Researcher: The target is a DUF4160 domain-containing protein from Desulfovibrionaceae.

Target sequence: MGTIKRFGKVRLAVFGGEHGRAHFHLAGPGFQCSLDLETLEMLASDAPPAVLRQVREWARANHDVIMAAWEEWNE

Starting nanobody: QVQLVESGGGLVQPGGSLRLSCAASRSLSDFSLIGWYRQAPGKERESVASHIRGRSIYYADSVKGRFTISRDNAKNTVYLQMNSLKPEDTAVYYCTTLMRGYPPQSWGQGTQVTVSS

The predicted pose of the binder on its target:
Amino acid sequence: MGTIKRFGKVRLAVFGGEHGRAHFHLAGPGFQCSLDLETLEMLASDAPPAVLRQVREWARANHDVIMAAWEEWNE
Amino acid sequence: QVQLVESGGGLVQPGGSLRLSCAASRSLSDFSLIGWYRQAPGKERESVASHIRGRSIYYADSVKGRFTISRDNAKNTVYLQMNSLKPEDTAVYYCTTLMRGYPPQSWGQGTQVTVSS
Repeated sequence: MGTIKRFGKVRLAVFGGEHGRAHFHLAGPGFQCSLDLETLEMLASDAPPAVLRQVREWARANHDVIMAAWEEWNE
Repeated sequence: QVQLVESGGGLVQPGGSLRLSCAASRSLSDFSLIGWYRQAPGKERESVASHIRGRSIYYADSVKGRFTISRDNAKNTVYLQMNSLKPEDTAVYYCTTLMRGYPPQSWGQGTQVTVSS
């Protein structure tokens, strides 16, 4: 529902109206996937390894921003 | 549109304590996030501690048990109590907010914390 961060043509987004474990989504050229917010494990689908490394580095340093978006739209 | 003013930084020896303050120009209830980031020389800015709407508090693993975030809603002020400071905590500390519905993150000017003998 809302883009939180862009990494070139890749978007990190948090959607509203979801339940269960907190998670976020990546979408880019030729892929989309979801990751667990707390563990950063891939929950669904796949992504290029270089994208995952970049995203995980950013998410660790900005975990609270992703949490705030999840709580605003899903809790 | 949000003004954030940090204070309380300084030079302190390892094992020492400092308390940072951040005065916001709006009610703290207007934010989905208000808290503290830090940036050490040559490193990326990273989250340290935040109050998050719908959850109580976030702490980075590197500061858990040593740092405590708190707030005074009447004064629109957030505090970071930093205990057992280490040289690795040396950084510019920034107050930051996210408004509800507006994703651009707002930042203060920063306050230097230096932990050194």

Modeller: All structures and effects on binding here are computed predictions, not measurements.

Researcher: What does glycine in place of the binder's Ser56 do?

Modeller: This CDR2 serine has no stable contact with the target. The substitution is predicted to boost binding, so the variant becomes the parent, the design on which further substitutions are made. Glycine makes no stable contact either, leaving the gain unexplained by contacts.

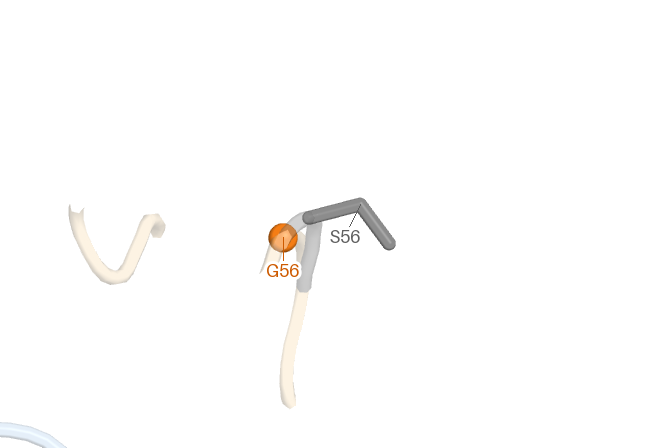
Glycine in place of Ser56, with no target residue near enough to draw; close-ups show old side chains in gray, new ones in orange and target residues in blue. Each close-up shows one of several predicted models, with close polar atoms joined by dashes; a bond that most other predictions lack is treated as absent in the text.

Researcher: And glycine in place of Tyr58, also in CDR2?

Modeller: The tyrosine rests against the target's His63, Asp64 and Met67. This variant is less likely to bind, by the model, and is dropped. Glycine keeps none of those contacts, so the ring probably supplies useful packing.

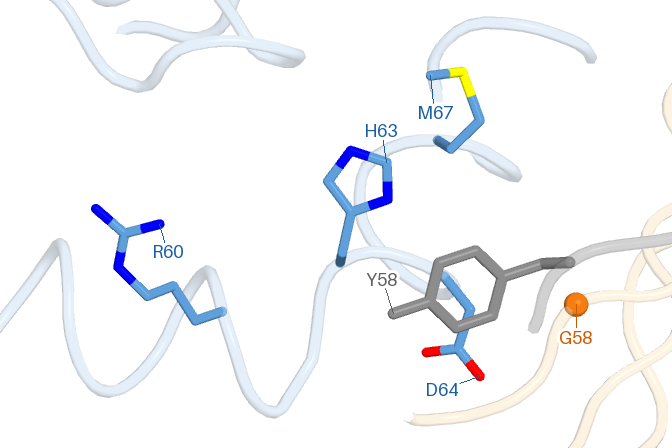
Glycine in place of Tyr58, with target Arg60, His63, Asp64 and Met67.

Researcher: What about isoleucine in place of Ser32 together with asparagine in place of Arg55?

Modeller: Ser32, in CDR1, grazes the target's Ala68 and Glu72. Arg55, in CDR2, forms salt bridges with target Glu38 and Glu71 and lies against Met67. The pair is predicted to diminish binding, so the parent stays. Isoleucine still only grazes the target, while asparagine loses contact. The missing salt bridges are a plausible cause, but the substitutions are not tested separately.

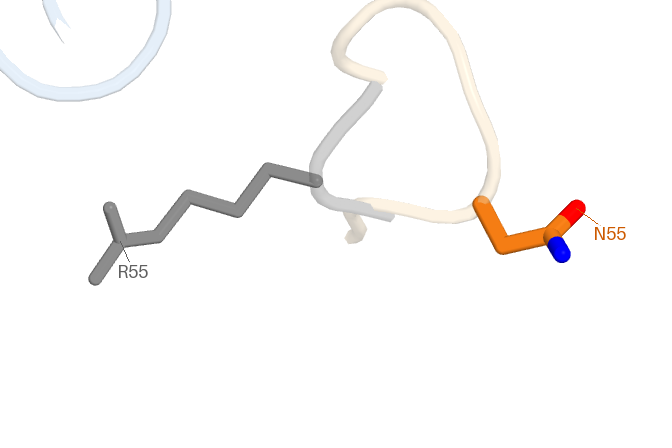
Asparagine in place of Arg55, with the old binder laid onto the new pose and no target residue near enough to draw.

Researcher: How does tyrosine in place of Leu98 fare?

Modeller: This CDR3 leucine touches the target's Val65. Predicted binding is about the same, and leucine stays. Tyrosine also reaches target Ile4, Ala68 and Ala69, and the binder gains hydrogen bonds to Glu72. Losses elsewhere, including the salt bridge from binder Arg55 to target Glu38, may cancel those gains.

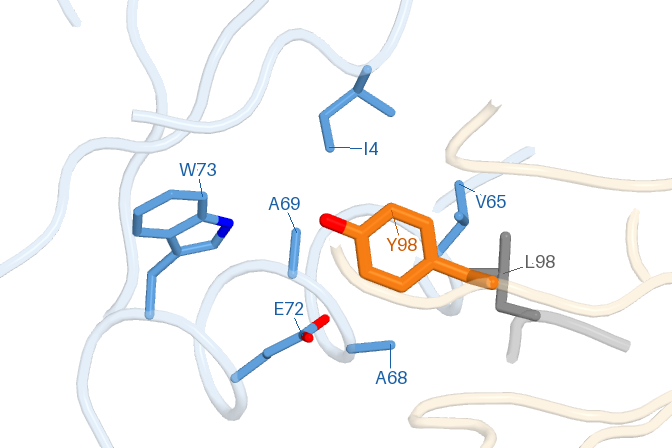
Tyrosine in place of Leu98, with target residues including Ile4, Val65, Ala68 and Ala69.

Researcher: And isoleucine in place of Leu98?

Modeller: The contact at stake is again target Val65. The model finds binding essentially unchanged, so the parent stands. Isoleucine touches the same valine, suggesting that either aliphatic side chain serves.

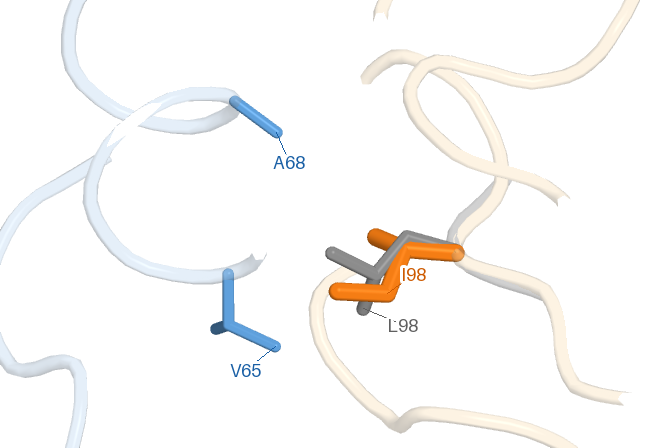
Isoleucine in place of Leu98, with target Val65 and Ala68.

Researcher: What happens with lysine in place of Ser50?

Modeller: This CDR2 serine sits against the target's Asp64 and hydrogen-bonds to it. The variant is far less likely to bind, by the model, and is discarded. It cannot be placed reliably on the target. Although lysine complements aspartate in charge, it is probably too long for a space that suits a small hydroxyl group.

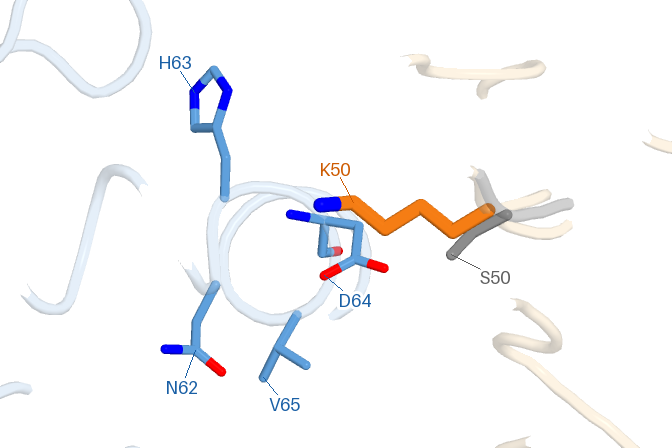
Lysine in place of Ser50, laid onto the parent's pose, with target Asn62, His63, Asp64 and Val65.

Researcher: What about aspartate in place of Ser32?

Modeller: The serine lightly brushes target Ala68 and Glu72. Aspartate is predicted to diminish binding and is not kept. Its negative charge lies close to that of Glu72, so repulsion is a likely reason.

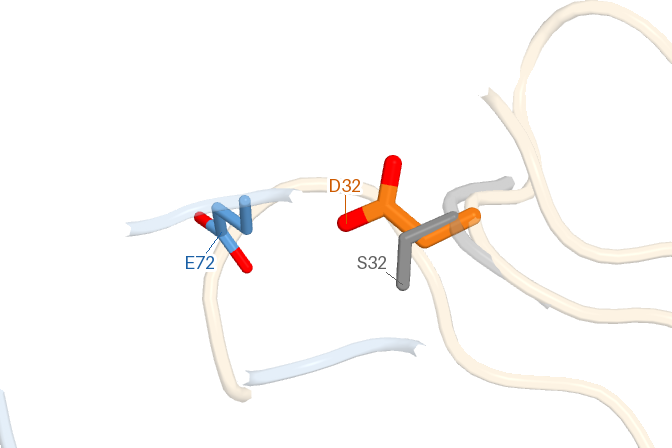
Aspartate in place of Ser32, with target Glu72.

Researcher: And tyrosine in place of Gly54?

Modeller: This CDR2 glycine only just reaches the target's Glu71. By the model, binding becomes less likely, so glycine stays. The ring lies against Glu71 and CDR3 gains contacts, but binder Tyr58 loses target Met67. The added bulk may shift the binder into a poorer fit.

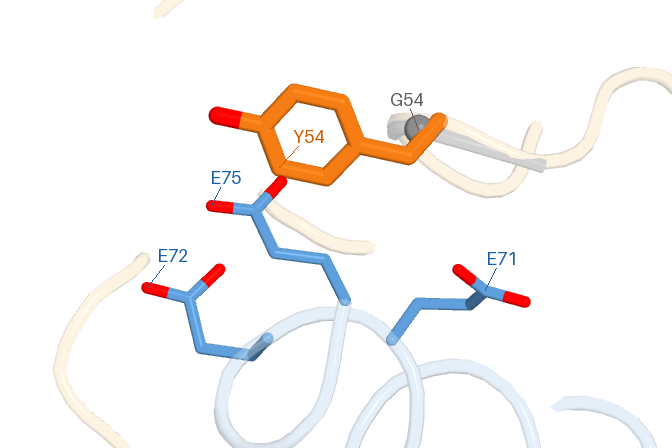
Tyrosine in place of Gly54, with target Glu71, Glu72 and Glu75.

Researcher: What does tyrosine in place of Ser32 do?

Modeller: It replaces the serine at the fringe of target Ala68 and Glu72, and is predicted to diminish binding sharply. The parent stays. No dependable binding arrangement emerges, perhaps because a large ring cannot fit so near the target's helix.

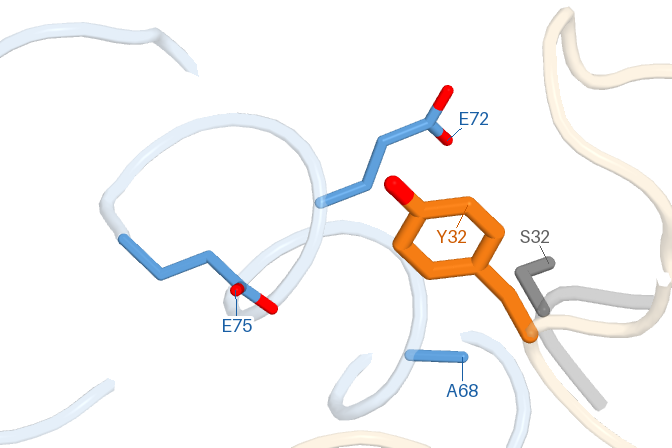
Tyrosine in place of Ser32, with target Ala68, Glu72 and Glu75.

Researcher: How about aspartate in place of Ser50 with arginine in place of Ile52?

Modeller: Ser50 hydrogen-bonds to target Asp64, while Ile52, also in CDR2, nestles against target Asp64, Met67 and Ala68. The model makes this variant far less likely to bind, and it is set aside with its placement uncertain. Aspartate may repel Asp64, and arginine may suit the largely nonpolar patch poorly. Either or both could be responsible.

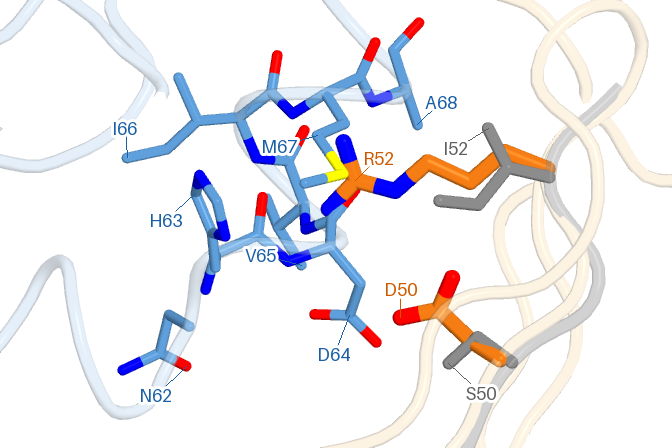
Aspartate in place of Ser50 and arginine in place of Ile52, laid onto the parent's pose, with target Asn62 through Ala68.

Researcher: And serine in place of Ile52, on its own?

Modeller: Isoleucine covers target Asp64, Met67 and Ala68. Predicted binding is greatly diminished, so isoleucine remains. The model cannot settle on a trustworthy complex, which suggests that a small polar group cannot replace this hydrophobic cover.

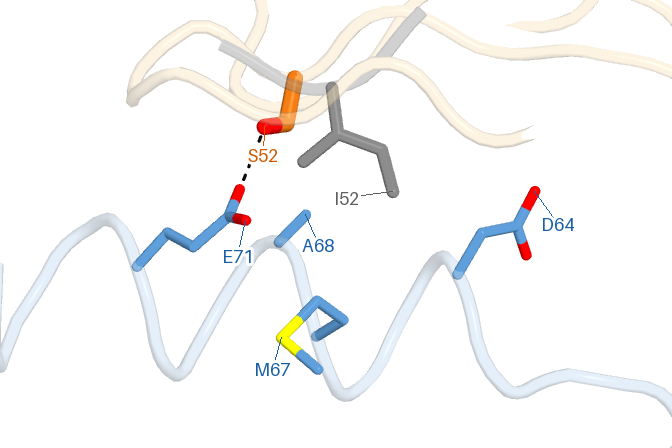
Serine in place of Ile52, with target Asp64, Met67, Ala68 and Glu71.

Researcher: What about threonine in place of Pro103?

Modeller: This CDR3 proline makes no lasting contact with the target. The variant is more likely to bind, by the model, and becomes the parent, carrying Gly56 and Thr103. Threonine makes no lasting contact either. Removing proline's backbone constraint might help the loop settle, but the contacts offer no explanation.

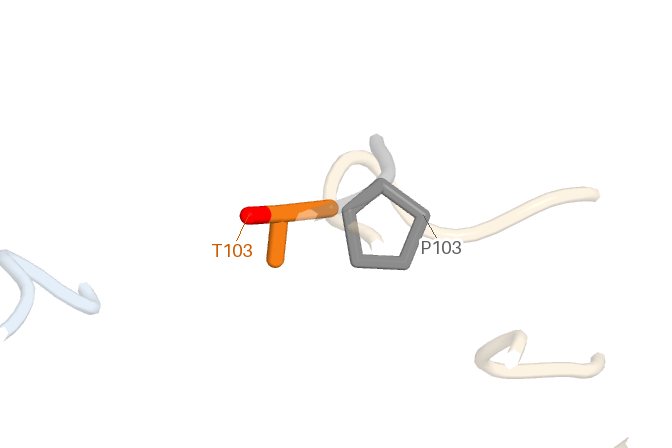
Threonine in place of Pro103, with no target residue near enough to draw.

Researcher: How does glycine in place of Ser32 fare?

Modeller: The serine skims target Ala68 and Glu72. Glycine is predicted to diminish binding and is left out. Only a faint touch on Ala68 remains, and binder Tyr58 loses target Met67. Having no side chain may leave too little contact or too loose a loop.

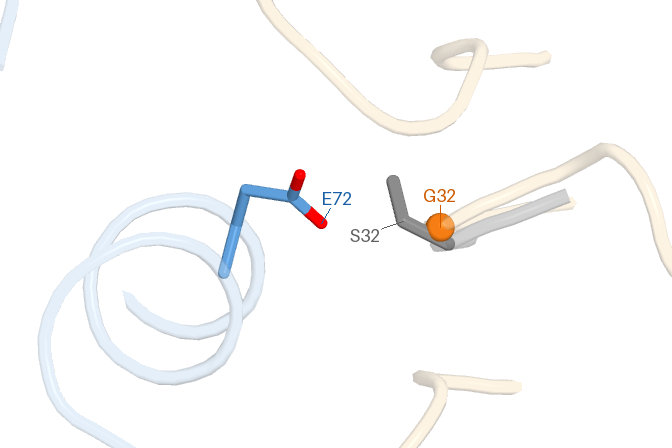
Glycine in place of Ser32, with target Glu72.

Researcher: And tyrosine in place of Leu33?

Modeller: This CDR1 leucine fits against the target's Asp64, Val65 and Ala68. Binding is far less likely, by the model, so leucine stays. There is no reliable complex to inspect, but the larger ring probably crowds the middle of the interface.

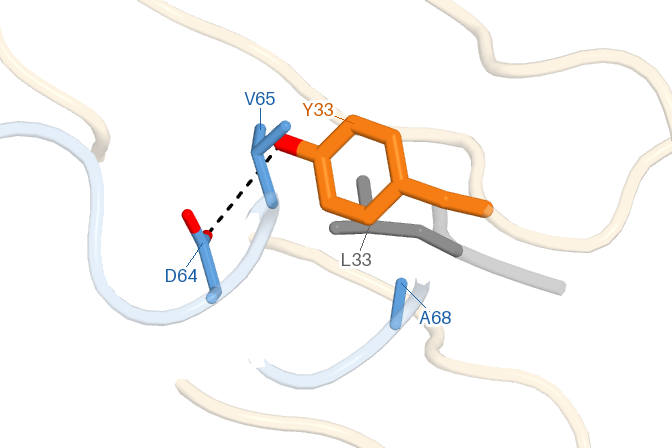
Tyrosine in place of Leu33, with target Asp64, Val65 and Ala68.

Researcher: What does valine in place of Ile52 do?

Modeller: Isoleucine spans target Asp64, Met67 and Ala68. Shortening it is predicted to diminish binding, and the parent stands. Valine keeps Met67 and Ala68 but loses Asp64. The setback is milder than with serine, suggesting that both hydrophobicity and reach matter.

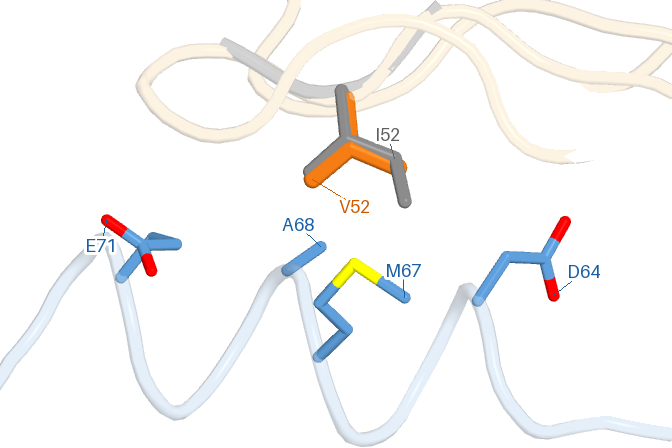
Valine in place of Ile52, with target Asp64, Met67, Ala68 and Glu71.

Researcher: What about alanine in place of Ser32 with isoleucine in place of Leu98?

Modeller: Ser32 grazes target Ala68 and Glu72, and Leu98 touches target Val65. Together the substitutions are predicted to boost binding, and both enter the parent. Alanine rests against Glu72, while isoleucine keeps Val65. Binder Tyr102 gains contact with target Ile4 and Ala68 and hydrogen-bonds to the backbone of Val65. Isoleucine alone makes little difference in an earlier parent, which points to a snug fit by alanine's methyl group, though the two may cooperate.

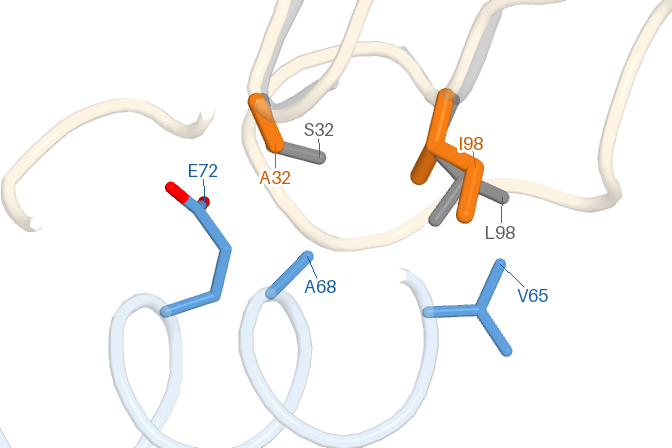
Alanine in place of Ser32 and isoleucine in place of Leu98, with target Val65, Ala68 and Glu72.

Researcher: And lysine in place of Leu33?

Modeller: Leucine lies across target Asp64, Val65 and Ala68. Lysine is predicted to diminish binding severely and is not adopted. The model finds no convincing placement. Taken with the tyrosine result, this suggests a need for moderate nonpolar bulk, even with an aspartate nearby.

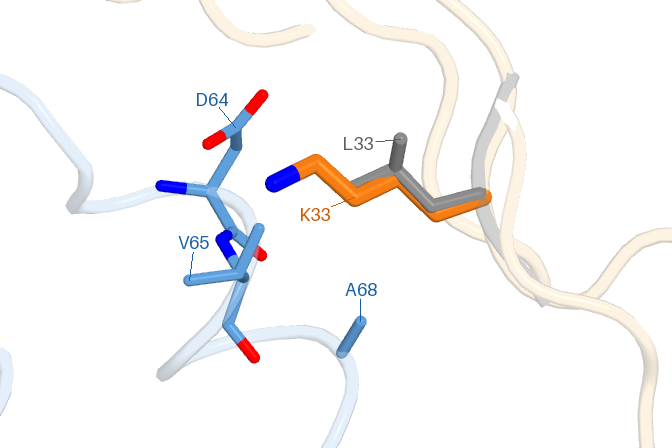
Lysine in place of Leu33, laid onto the parent's pose, with target Asp64, Val65 and Ala68.

Researcher: What happens with asparagine in place of Gly101?

Modeller: The backbone of this CDR3 glycine hydrogen-bonds to target Glu72. The variant is less likely to bind, by the model, so glycine stays. That bond disappears, and neighbouring Tyr102 loses its hold on target Val65, Ala68 and Glu72. Glycine probably permits a loop shape that positions the tyrosine.

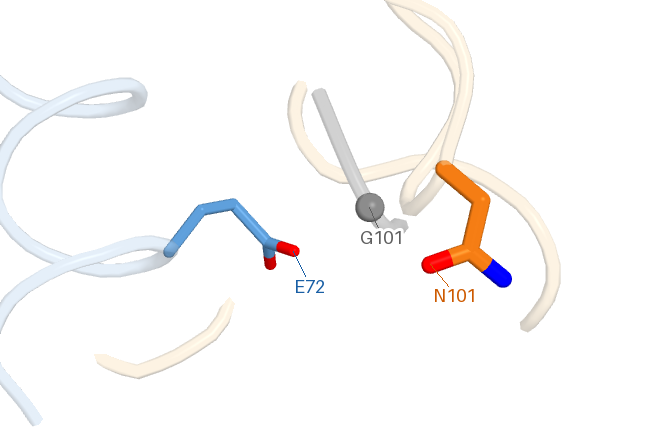
Asparagine in place of Gly101, with target Glu72.

Researcher: Which design is best overall?

Modeller: The one carrying Ala32, Gly56, Ile98 and Thr103. By the model, it is far more likely to bind than the starting nanobody, and its interface is predicted with confidence.

Final sequence: QVQLVESGGGLVQPGGSLRLSCAASRSLSDFALIGWYRQAPGKERESVASHIRGRGIYYADSVKGRFTISRDNAKNTVYLQMNSLKPEDTAVYYCTTIMRGYTPQSWGQGTQVTVSS

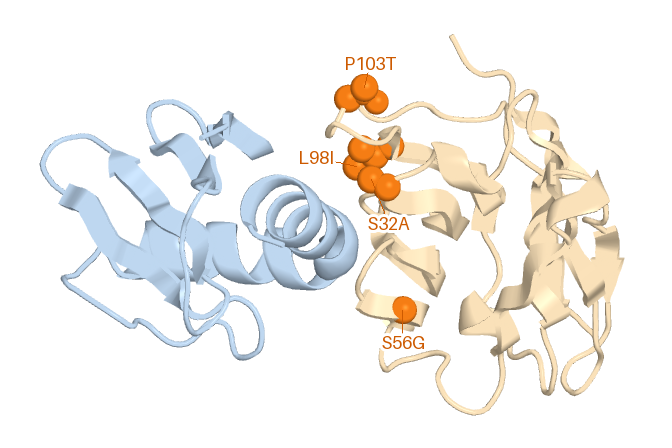
The whole final complex, with the target pale blue, the binder pale orange and side chains that differ from the start as orange spheres.

Researcher: So what does this target want from a binder?

Modeller: The predictions favor a close fit along the target's helical stretch from Ala61 to Trp73. On the binder, that means medium-sized aliphatic side chains at 33, 52 and 98, a small hydrogen-bonding one at 50, and a ring at 58. Framework Tyr37 and Ser47 also hydrogen-bond to target Asp64, and binder Arg55 pairs with target Glu38 and Glu71, though no variant isolates their contributions. Near target Glu72, the favored binder has alanine at 32 and glycine at 101, with Tyr102 lying along the helix. Glycine at 56 and threonine at 103 are favored without stable contacts.

The predictions argue against added bulk or charge at binder positions 32, 33 and 50, against trimming Ile52 or Tyr58, and against tyrosine at 54 or asparagine at 101. Although this face of the target is acidic, lysine at 33 or 50 fares badly, so fit appears to matter more there than opposite charge.